Side-chain chemistry at an antibody interface with mosGCTL-7

The site considered here on mosGCTL-7, a C-type lectin from Aedes aegypti, poses a problem of mixed chemistry. A short helix displays aromatic and aliphatic side chains, while the neighbouring strands and loops carry charges of both signs. An antibody Fv must complement all of these while paying the cost of stripping water from polar groups. Every structure and binding effect described below comes from computation rather than measurement.

Target sequence: KKFFIPNLKANWHKAHEFCISLDMNMVSVESPKDHDELVQFVRKTDKFSNATRFWLGASDLAEEGVYTWVSSSRLMTFTNWAENEPSSTEAENCVEMIHNTYVNRIWTWNDIDCRGFKAYIVCEERQSIAQFR

Starting Fv: VH: QVQLQQSGPRLVRPSQTLSLTCAISGDSIDRDESYWSWIRQSPSRGLEWLGRTDGYSPGGNDYAVSVKSRITVNPDTSRNQFTLQLNSVTPEDTALYYCALEQKLVDTPGTVIAYWGQGTLVTVSS VL: QSALTQPASVSGSPGQSITISCTGTSSDVGYSNAVSWYQQHPDKAPKVLLYEVSKYPSGVSSRFSGSKSGNTASLTISGLQAEDQADYHCSSQASNGQQVFGGGTKLTVL

This is the structural model for those sequences.
């Protein structure tokens, strides 16, 4: 996969809109391989630090407790939740990946409010019907 | 590993300015998601949060109401350090002063004091 | 006077469990889960023990646990050990964005 992380932070909804505006999708992480590729990419960017947050393209906005990838509508099956995540609050519907050594979150996922928090946007190249070429 | 190294005078006369410096290694003072704070400890008041900076911006500071009229926290991005200035000190400002990394929390708005410097005992007396 | 109320001291014997309370208001402890606990040994800086009520930083034993109900947070230490003898401080982020601390609790292991 090819990724793009712009030099801006936004809430989850704006992150989704941003990726779509570039004909890209918010990132999906559906396997250990997807996870490793994303982590390797992030480590090489200037956004990598001791405490960084990145949006993933998943939410349970449509049905509480049922997480889907926004680009494909596929059910989330592979997960990398931090301990005691996802929380069971209805206010925390969007998924982020966290690298934060100060609070012991190492490339693990968290559910959080979609509007009130900002994180780095992670876009991936879109697979479309035109990709028949 | 982040390290916070404090320096500054240990004795200050009443009415003068208390000035301490905290040097940061292993992280950058202007990194997003963190604040850099001063906290003091005395037998009479315990731990007391004094204020913080976001690392570089004007208006990026927040100060405790009790000291707001006398305190300034100054970041210095070129030296990766920040300073405390507390004006017009009295003997009641005698305390053990800590610099600290104030890390933004994960699931709720707010922070935790994730890492503390070694502390500097400052005595205010004639 | 500290913003959050903790007992001044607590004691227990090795192997027992103890609980330290931290009581604030709806504007701090009751406002959000931004509640933390710090352990401080003599002549040392405080060290974070728990954050967000019950979450662990790296290297903290599960013998320490945290909870919150209403305006009161609690730190429970199970299986007391001699090295647990220390001061314990709670903190909360108040609704105005500032950190407030409890008065501290001295734990004596008998």
């Amino acid at each position: 996969k090819k990724f793009f992380i712009p030099n801006l932070k936004a809430n989850w909804h704006k992150a989704h809109e941003f990726c779509i505006s570039l004909d890209m999708n918010m990132v999906s992480v559906e396997s250990p391989k997807d996870h490793d590729e994303l982590v390797q990419f992030v480590r090489k960017t200037d956004k990598f630090s001791n405490a960084t947050r990145f949006w993933l393209g998943a939410s349970d906005l449509a049905e509480e407790g049922v997480y889907t990838w926004v680009s494909s509508s596929r059910l989330m099956t592979f997960t990398n939740w931090a301990e005691n995540e996802p929380s069971s609050t209805e206010a925390e519907n969007c998924v982020e990946m966290i690298h934060n050594t100060y609070v012991n979150r190492i490339w693990t996922w968290n559910d959080i409010d979609c509007r009130g928090f900002k994180a780095y946007i992670v876009c991936e190249e879109r697979q479309s019907i035109a990709q028949f070429r | 590993q982040v390290q916070l190294q404090q320096s500054g005078p240990r004795l200050v006369r009443p009415s003068q300015t208390l000035s301490l410096t905290c040097a940061i290694s292993g992280d950058s003072i202007d990194r997003d998601e963190s604040y850099w704070s001063w906290i003091r400890q005395s037998p009479s008041r315990g731990l007391e949060w004094l204020g913080r900076t976001d690392g570089y911006s004007p208006g990026g500071n927040d100060y405790a109401v009790s000291v707001k009229s006398r305190i300034t926290v100054n970041p210095d991005t070129s030296r990766n350090q920040f300073t405390l200035q507390l004006n017009s000190v009295t003997p009641e400002d005698t305390a053990l002063y800590y610099c600290a990394l104030e890390q933004k929390l994960v699931d709720t708005p707010g922070t935790v004091i994730a890492y503390w410097g070694q502390g500097t005992l400052v005595t205010v007396s004639s | 006077q500290s913003a959050l109320t903790q007992p001044a001291s607590v004691s227990g014997s090795p192997g027992q469990s103890i609980t330290i309370s931290c009581t604030g208001t709806s504007s701090d402890v009751g406002y959000s889960n931004a509640v933390s606990w710090y352990q401080q040994h003599p002549d040392k800086a405080p060290k974070v023990l728990l954050y967000e009520v019950s979450k662990y930083p790296s290297g903290v034993s599960s013998r320490f646990s945290g909870s919150k109900s209403g305006n009161t947070a609690s730190l429970t230490i199970s299986g007391l050990q001699a090295e647990d003898q220390a001061d314990y401080h709670c903190s909360s982020q108040a609704s105005n964005g500032q950190q407030v601390f409890g008065g501290g609790t001295k734990l004596t292991v008998l």

Numbering runs sequentially along each chain. Antibody residues are marked VH or VL, and unmarked residues belong to the target. Each variant is made from, and compared with, the best design so far, termed the baseline.

The variant combining VH Gly26Met in CDR-H1 with VH Val106Lys in CDR-H3 is predicted to bind far less tightly than the baseline. Originally, the glycine backbone hydrogen-bonds to Asn50, while the valine bonds to Arg53 through its backbone and rests against Ile98, Arg105 and Asn110. The variant cannot be placed reliably. A lysine near these arginines may be repelled, but the effects of the two mutations cannot be separated.

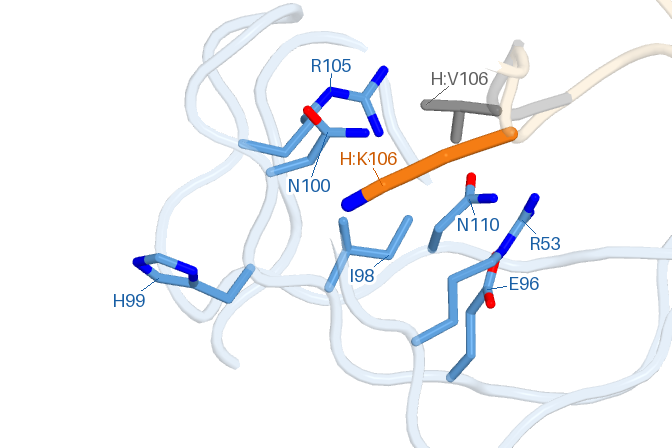
VH Val106Lys is laid onto the earlier pose beside Arg53, Ile98, Arg105 and Asn110, with the old side chain gray, the new one orange and target residues blue. Each close-up shows one of several predicted models, with close polar atoms joined by dashes; a bond that most other predictions lack is treated as absent in the text.

VH Asp107Glu, in CDR-H3, is predicted to reduce affinity. The aspartate hydrogen-bonds to Asn110 but lies close to Glu85 and Glu92, which share its charge. No dependable structure emerges for the variant, although a longer acid could plausibly push further into this repulsive environment.

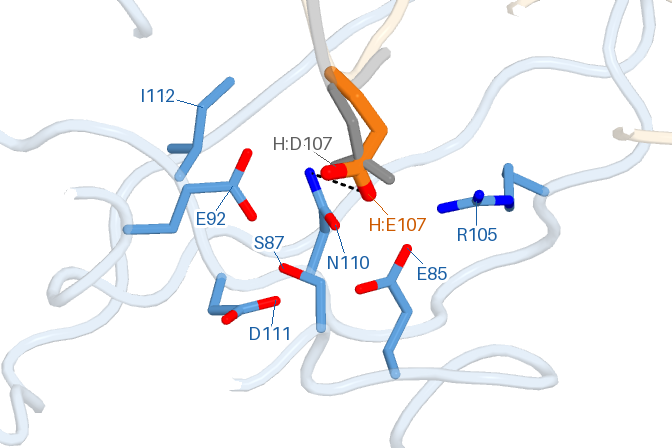
VH Asp107Glu is shown with Glu85, Glu92, Asn110 and Asp111.

For VH Val112Phe, also in CDR-H3, the computed verdict is an improved binder. Valine only grazes Val103 on the target helix, whereas phenylalanine packs against it, probably burying more nonpolar surface. VH Arg31 and VH Tyr115 also gain contact with Tyr102, and at Asn104 a backbone hydrogen bond from VL Tyr56 replaces packing by VL Ser58. The mutation is carried forward.

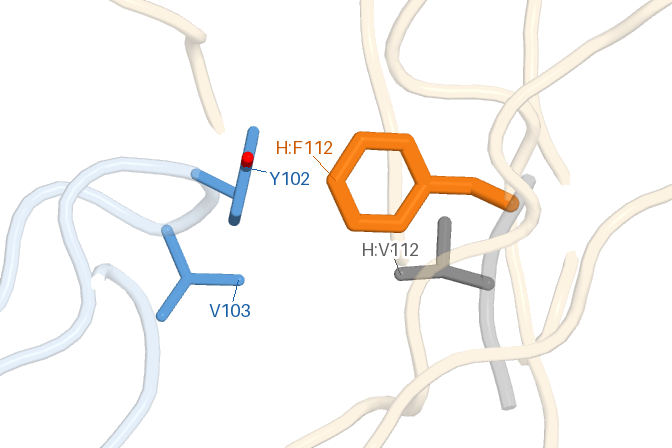
VH Val112Phe is shown with Tyr102 and Val103.

The predicted outcome for VH Gly26Arg together with VH Pro109Ser, in CDR-H3, is a gain. Neither new residue holds a steady contact with the target, and the glycine's bond to Asn50 disappears. Elsewhere, hydrogen bonds form between the VH Val2 backbone and Tyr102, VH Arg31 and the Asn50 backbone, and VH Gln103 and Asn100. VH Asp27 meanwhile releases Tyr102, and some packing at Ser49 and Ile98 is lost. The benefit may arise from the loops resettling, with neither mutation individually creditable. Both enter the baseline.

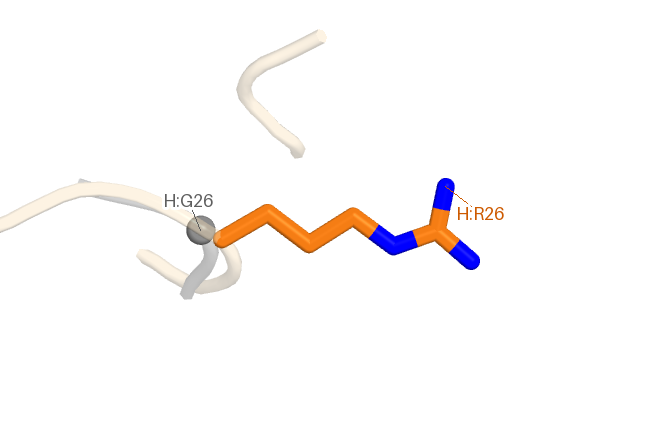
VH Gly26Arg is shown, with no target residue near enough to draw.

If the Fv takes on VH Glu33Trp in CDR-H1, its engagement is expected to be impaired. In the current baseline, the glutamate lies against Ala51 and forms a salt bridge with Arg53. Tryptophan still touches Arg53 but cannot pair with its charge, and VH Val2 and VH Gln103 lose their packing against Tyr102. Charge complementarity appears more useful here than bulk.

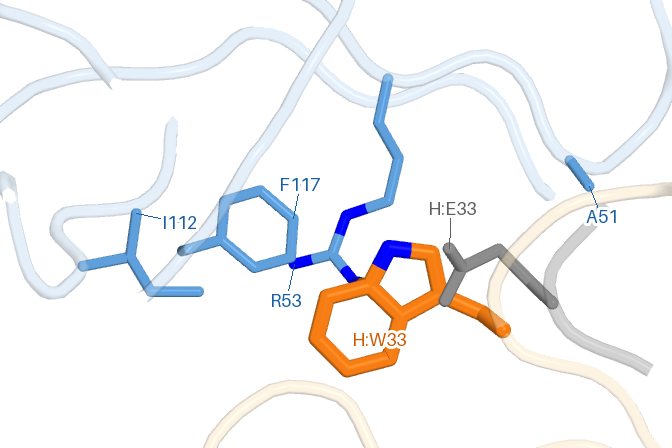
VH Glu33Trp is shown with Ala51, Arg53, Ile112 and Phe117.

Following VL Tyr56Arg in CDR-L2, the modelled complex is less stable. The tyrosine at this stage only brushes Asn104, whereas the arginine forms a backbone hydrogen bond to it, as does VL Ser58. VH Asp107 also gains a salt bridge with Arg105. These apparently favourable contacts do not explain the loss, and the tyrosine stays.

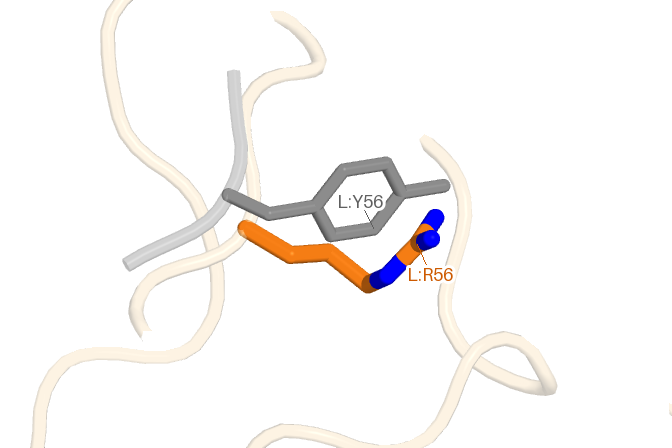
VL Tyr56Arg is shown, with no target residue within drawing range.

The VH Val106Leu variant is predicted to bind less tightly than the baseline. Leucine keeps the backbone bond to Arg53 and the packing against Val103 and Arg105, and additionally reaches Ile98. However, VH Asp107 now approaches the like-charged Glu96, and VH Arg31 leaves Tyr102. The extra carbon may be accommodated only by displacing other parts of the interface.

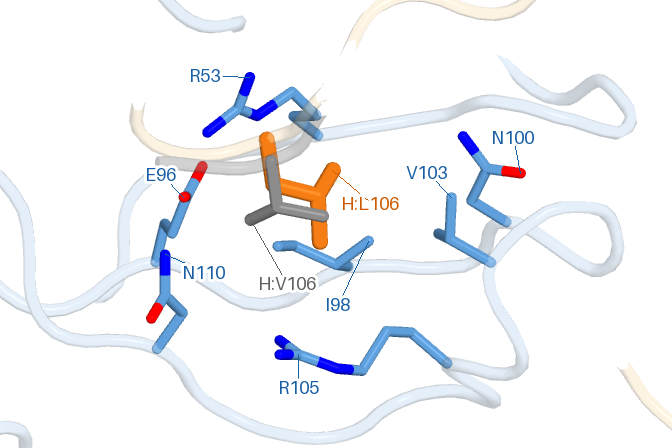
VH Val106Leu is shown with Arg53, Glu96, Ile98, Val103 and Arg105.

VH Asp107Phe is predicted to reduce affinity sharply. It removes the negative charge near Glu85 and Glu92, but also the polar group that bonds to Asn110. The variant's binding geometry is uncertain, so the explanation is an inference: a large nonpolar ring would shield these acids from water while offering them no partner.

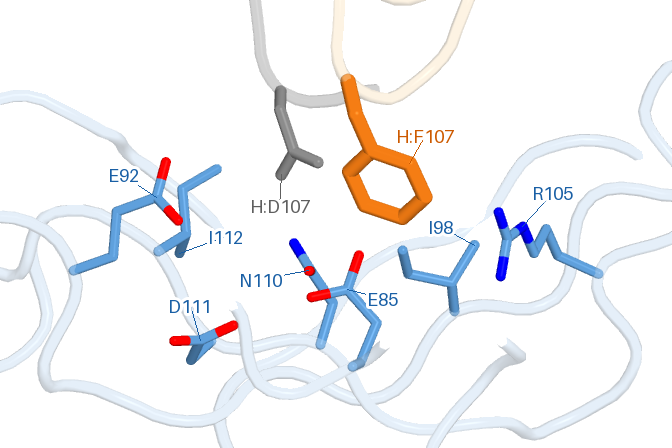
VH Asp107Phe is shown with Glu85, Glu92, Asn110 and Asp111.

For VH Asp32Trp in CDR-H1, the computed verdict is a severely impaired binder. The aspartate's salt bridge with Lys9 gives way to packing against Lys9, Arg53 and Lys118. The hydrogen bonds from VH Arg31 to Asn50 and from VH Gln103 to Asn100 are also lost. As at the adjacent position, an indole seems a poor substitute for a carboxylate facing basic residues.

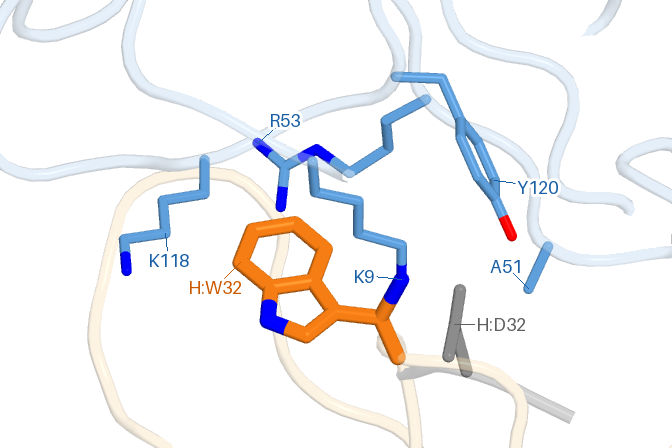
VH Asp32Trp is shown with Lys9, Arg53 and Lys118.

The predicted outcome for VH Leu105Gly in CDR-H3 is a gain. Leucine scarcely reaches Arg53, whereas glycine hydrogen-bonds to it through the backbone, and VH Glu33 recovers a salt bridge with Lys9 that it has in the starting design. Glycine permits conformations that other residues disfavour, which may let the main chain turn toward the arginine. This variant becomes the baseline.

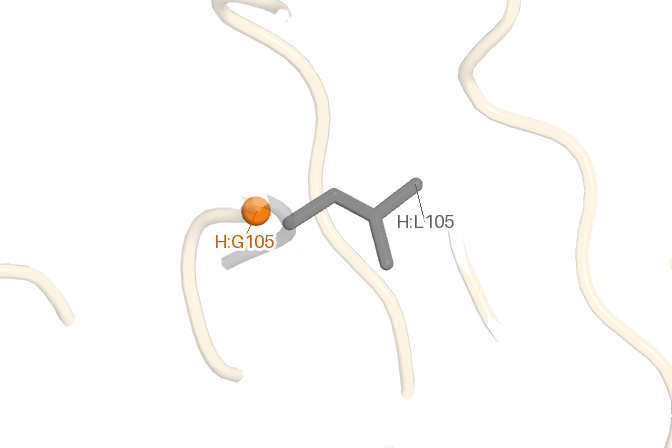
VH Leu105Gly is shown, with no target residue drawn.

With VH Ala114Val in CDR-H3, engagement is expected to be roughly preserved. Both side chains rest against Tyr102. VH Tyr115 gains packing with the same residue while VH Val2 loses its backbone bond to it, and these changes may offset each other. The baseline keeps alanine.

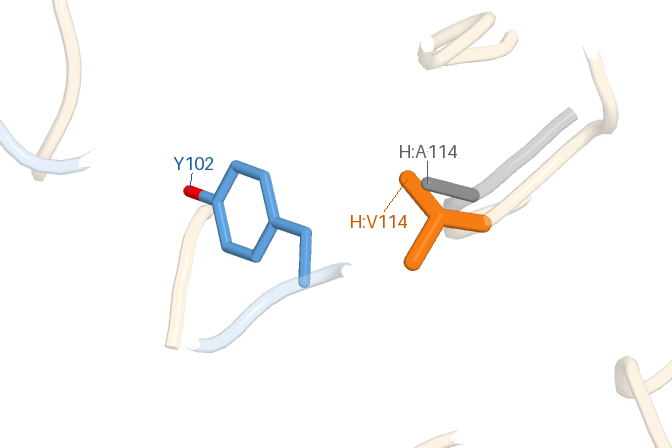
VH Ala114Val is shown with Tyr102.

Following the CDR-H3 mutations VH Leu101Arg and VH Asp107Lys, the modelled complex is less stable. The lysine looks well matched, replacing repulsion with salt bridges to Glu85, Glu92 and Asp111. The arginine retains leucine's packing against Tyr102 and adds a hydrogen bond. Yet, despite further gains nearby, VH Val2 loses its bond to Tyr102, and VH Arg31 loses contact with both Tyr102 and the Asn50 backbone. Disruption around the helix may outweigh the charge pairing, although neither mutation is tested alone. Neither is retained from this variant.

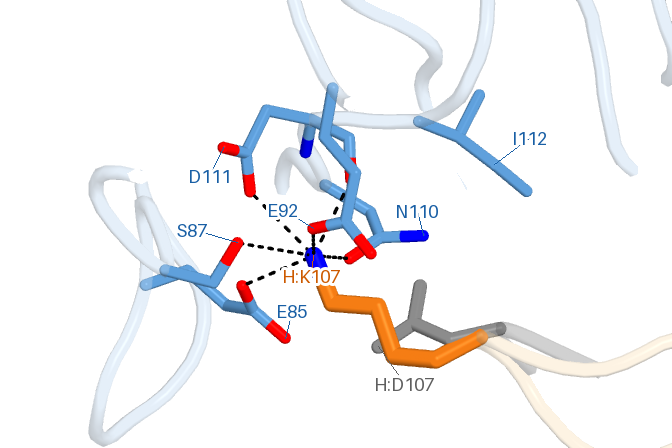
VH Asp107Lys is shown with Glu85, Ser87, Glu92, Asn110 and Asp111.

The VH Gly105Pro variant is predicted to bind far less tightly than the baseline. Glycine supplies a backbone bond to Arg53, and no trustworthy arrangement is found with proline in its place. The proline ring restricts the main chain and probably excludes the loop shape that this contact requires.

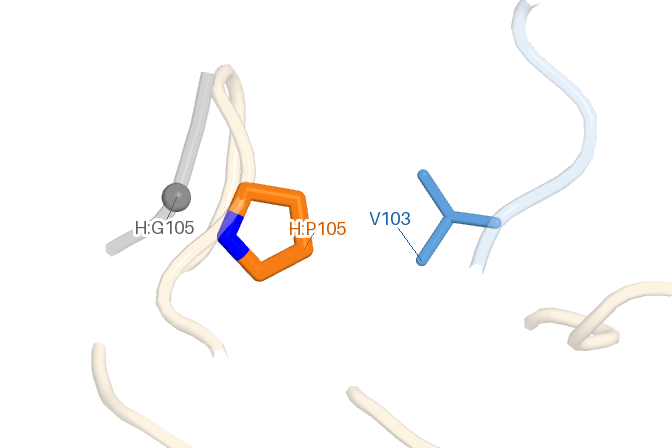
VH Gly105Pro is shown with Val103.

VH Lys104Ile with VH Asp107Lys, both in CDR-H3, is predicted to enhance affinity. The new lysine again forms salt bridges with Glu85, Glu92 and Asp111, and hydrogen-bonds to Asn110 and the Asp111 backbone. VH Val106 adds a backbone bond to Asn110, and this time the contacts around Tyr102 survive. VH Ile104, like the lysine it replaces, makes only glancing contact, though it removes a positive charge near Arg53. The contacts suggest that charge reversal at the acidic cluster contributes, but they cannot apportion the gain. Both mutations are carried forward.

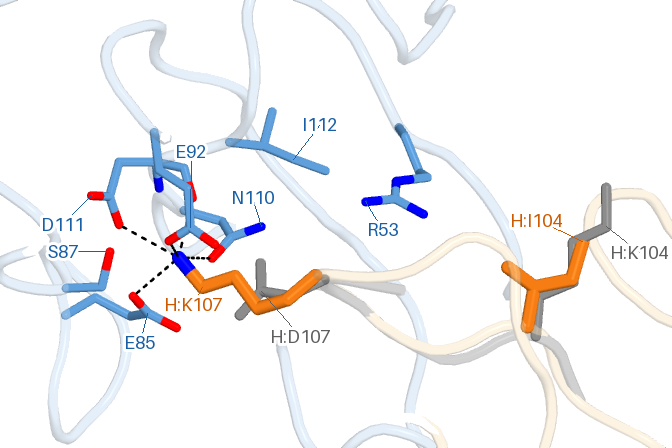
VH Asp107Lys and VH Lys104Ile are shown with Arg53, Glu85, Glu92, Asn110 and Asp111.

For VH Lys107Arg, the computed verdict is a greatly impaired binder. Arginine keeps the salt bridges with Glu85 and Asp111 but loses the one with Glu92, along with packing against Glu92 and Asn110. The bond between VH Val106 and Asn110 also breaks. Positive charge alone therefore seems insufficient, and lysine's compact ammonium group may fit among the acids where a broad, planar guanidinium does not.

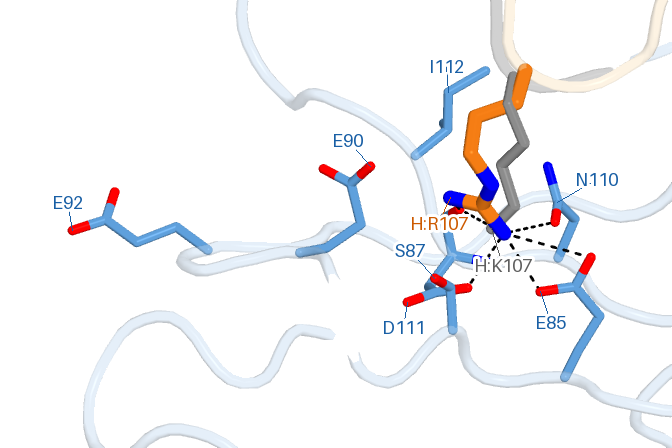
VH Lys107Arg is shown with Glu85, Glu92, Asn110 and Asp111.

The predicted outcome for VL Ser58Asn in CDR-L2 is essentially neutral. Serine skims Thr101 and Asn104, and asparagine skims only the latter. Exchanging small polar residues at the rim probably alters little buried surface, and serine is retained.

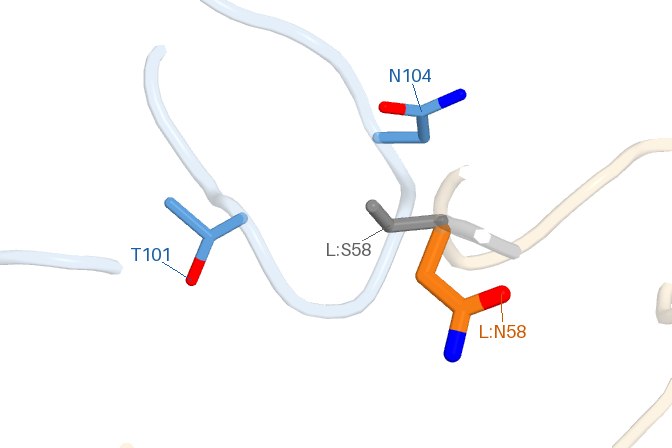
VL Ser58Asn is shown with Thr101 and Asn104.

If the Fv takes on VH Gly105Gln and the framework mutation VL Tyr51Ser, its engagement is expected to be impaired. Glutamine lacks glycine's backbone bond to Arg53, and serine reproduces neither the tyrosine's packing against Val103 nor its hydrogen bond to that residue's backbone. VH Glu33 also parts from Lys9, and VH Val106 loses contacts with Ile98 and Asn110. Either mutation could be responsible, and neither is adopted.

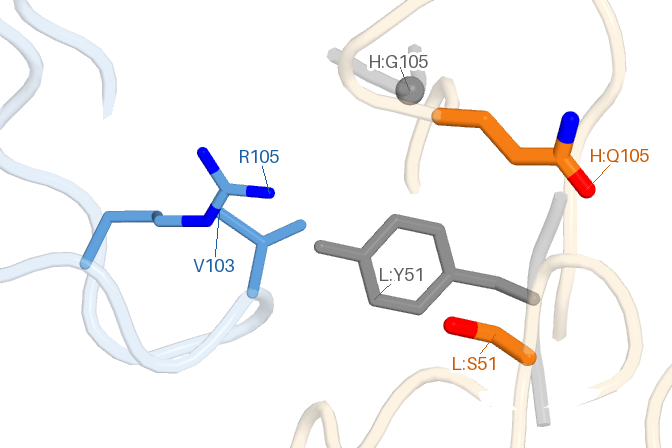
VL Tyr51Ser and VH Gly105Gln are shown with Val103 and Arg105.

The best design overall carries VH Gly26Arg, VH Lys104Ile, VH Leu105Gly, VH Asp107Lys, VH Pro109Ser and VH Val112Phe, with VL unchanged. It is predicted to bind far better than the starting Fv, and its interface is modelled with confidence.

Final Fv: VH: QVQLQQSGPRLVRPSQTLSLTCAISRDSIDRDESYWSWIRQSPSRGLEWLGRTDGYSPGGNDYAVSVKSRITVNPDTSRNQFTLQLNSVTPEDTALYYCALEQIGVKTSGTFIAYWGQGTLVTVSS VL: QSALTQPASVSGSPGQSITISCTGTSSDVGYSNAVSWYQQHPDKAPKVLLYEVSKYPSGVSSRFSGSKSGNTASLTISGLQAEDQADYHCSSQASNGQQVFGGGTKLTVL

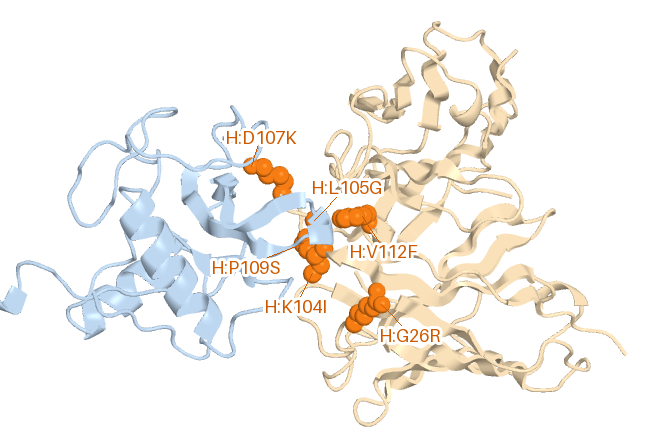
The whole final complex is shown with the target pale blue, the Fv pale orange and the side chains that differ from the start as orange spheres.

Taken together, the predictions favour a binder that matches each part of this site separately. The acidic cluster of Glu85, Glu92 and Asp111 is best met by lysine at VH 107, and the basic Lys9 and Arg53 by carboxylates at VH 32 and VH 33. Between these regions, a flexible glycine at VH 105 and a compact valine at VH 106 present their backbone to Arg53. The helix calls for largely nonpolar packing, with VH Val2, VH Leu101 and a small residue at VH 114 against Tyr102, and aromatic rings at VH 112 and VL 51 against Val103. Hydrogen bonds from VH Arg31 and VH Gln103 to Asn100 border this patch.

The predictions disfavour acidic residues, phenylalanine and even arginine at VH 107, tryptophan in place of the acids at VH 32 and VH 33, proline at VH 105, leucine at VH 106 and arginine at VL 56. They also caution against judging a mutation by its own new contacts, since several variants add interactions locally, surrender others nearby and are computed to bind more weakly.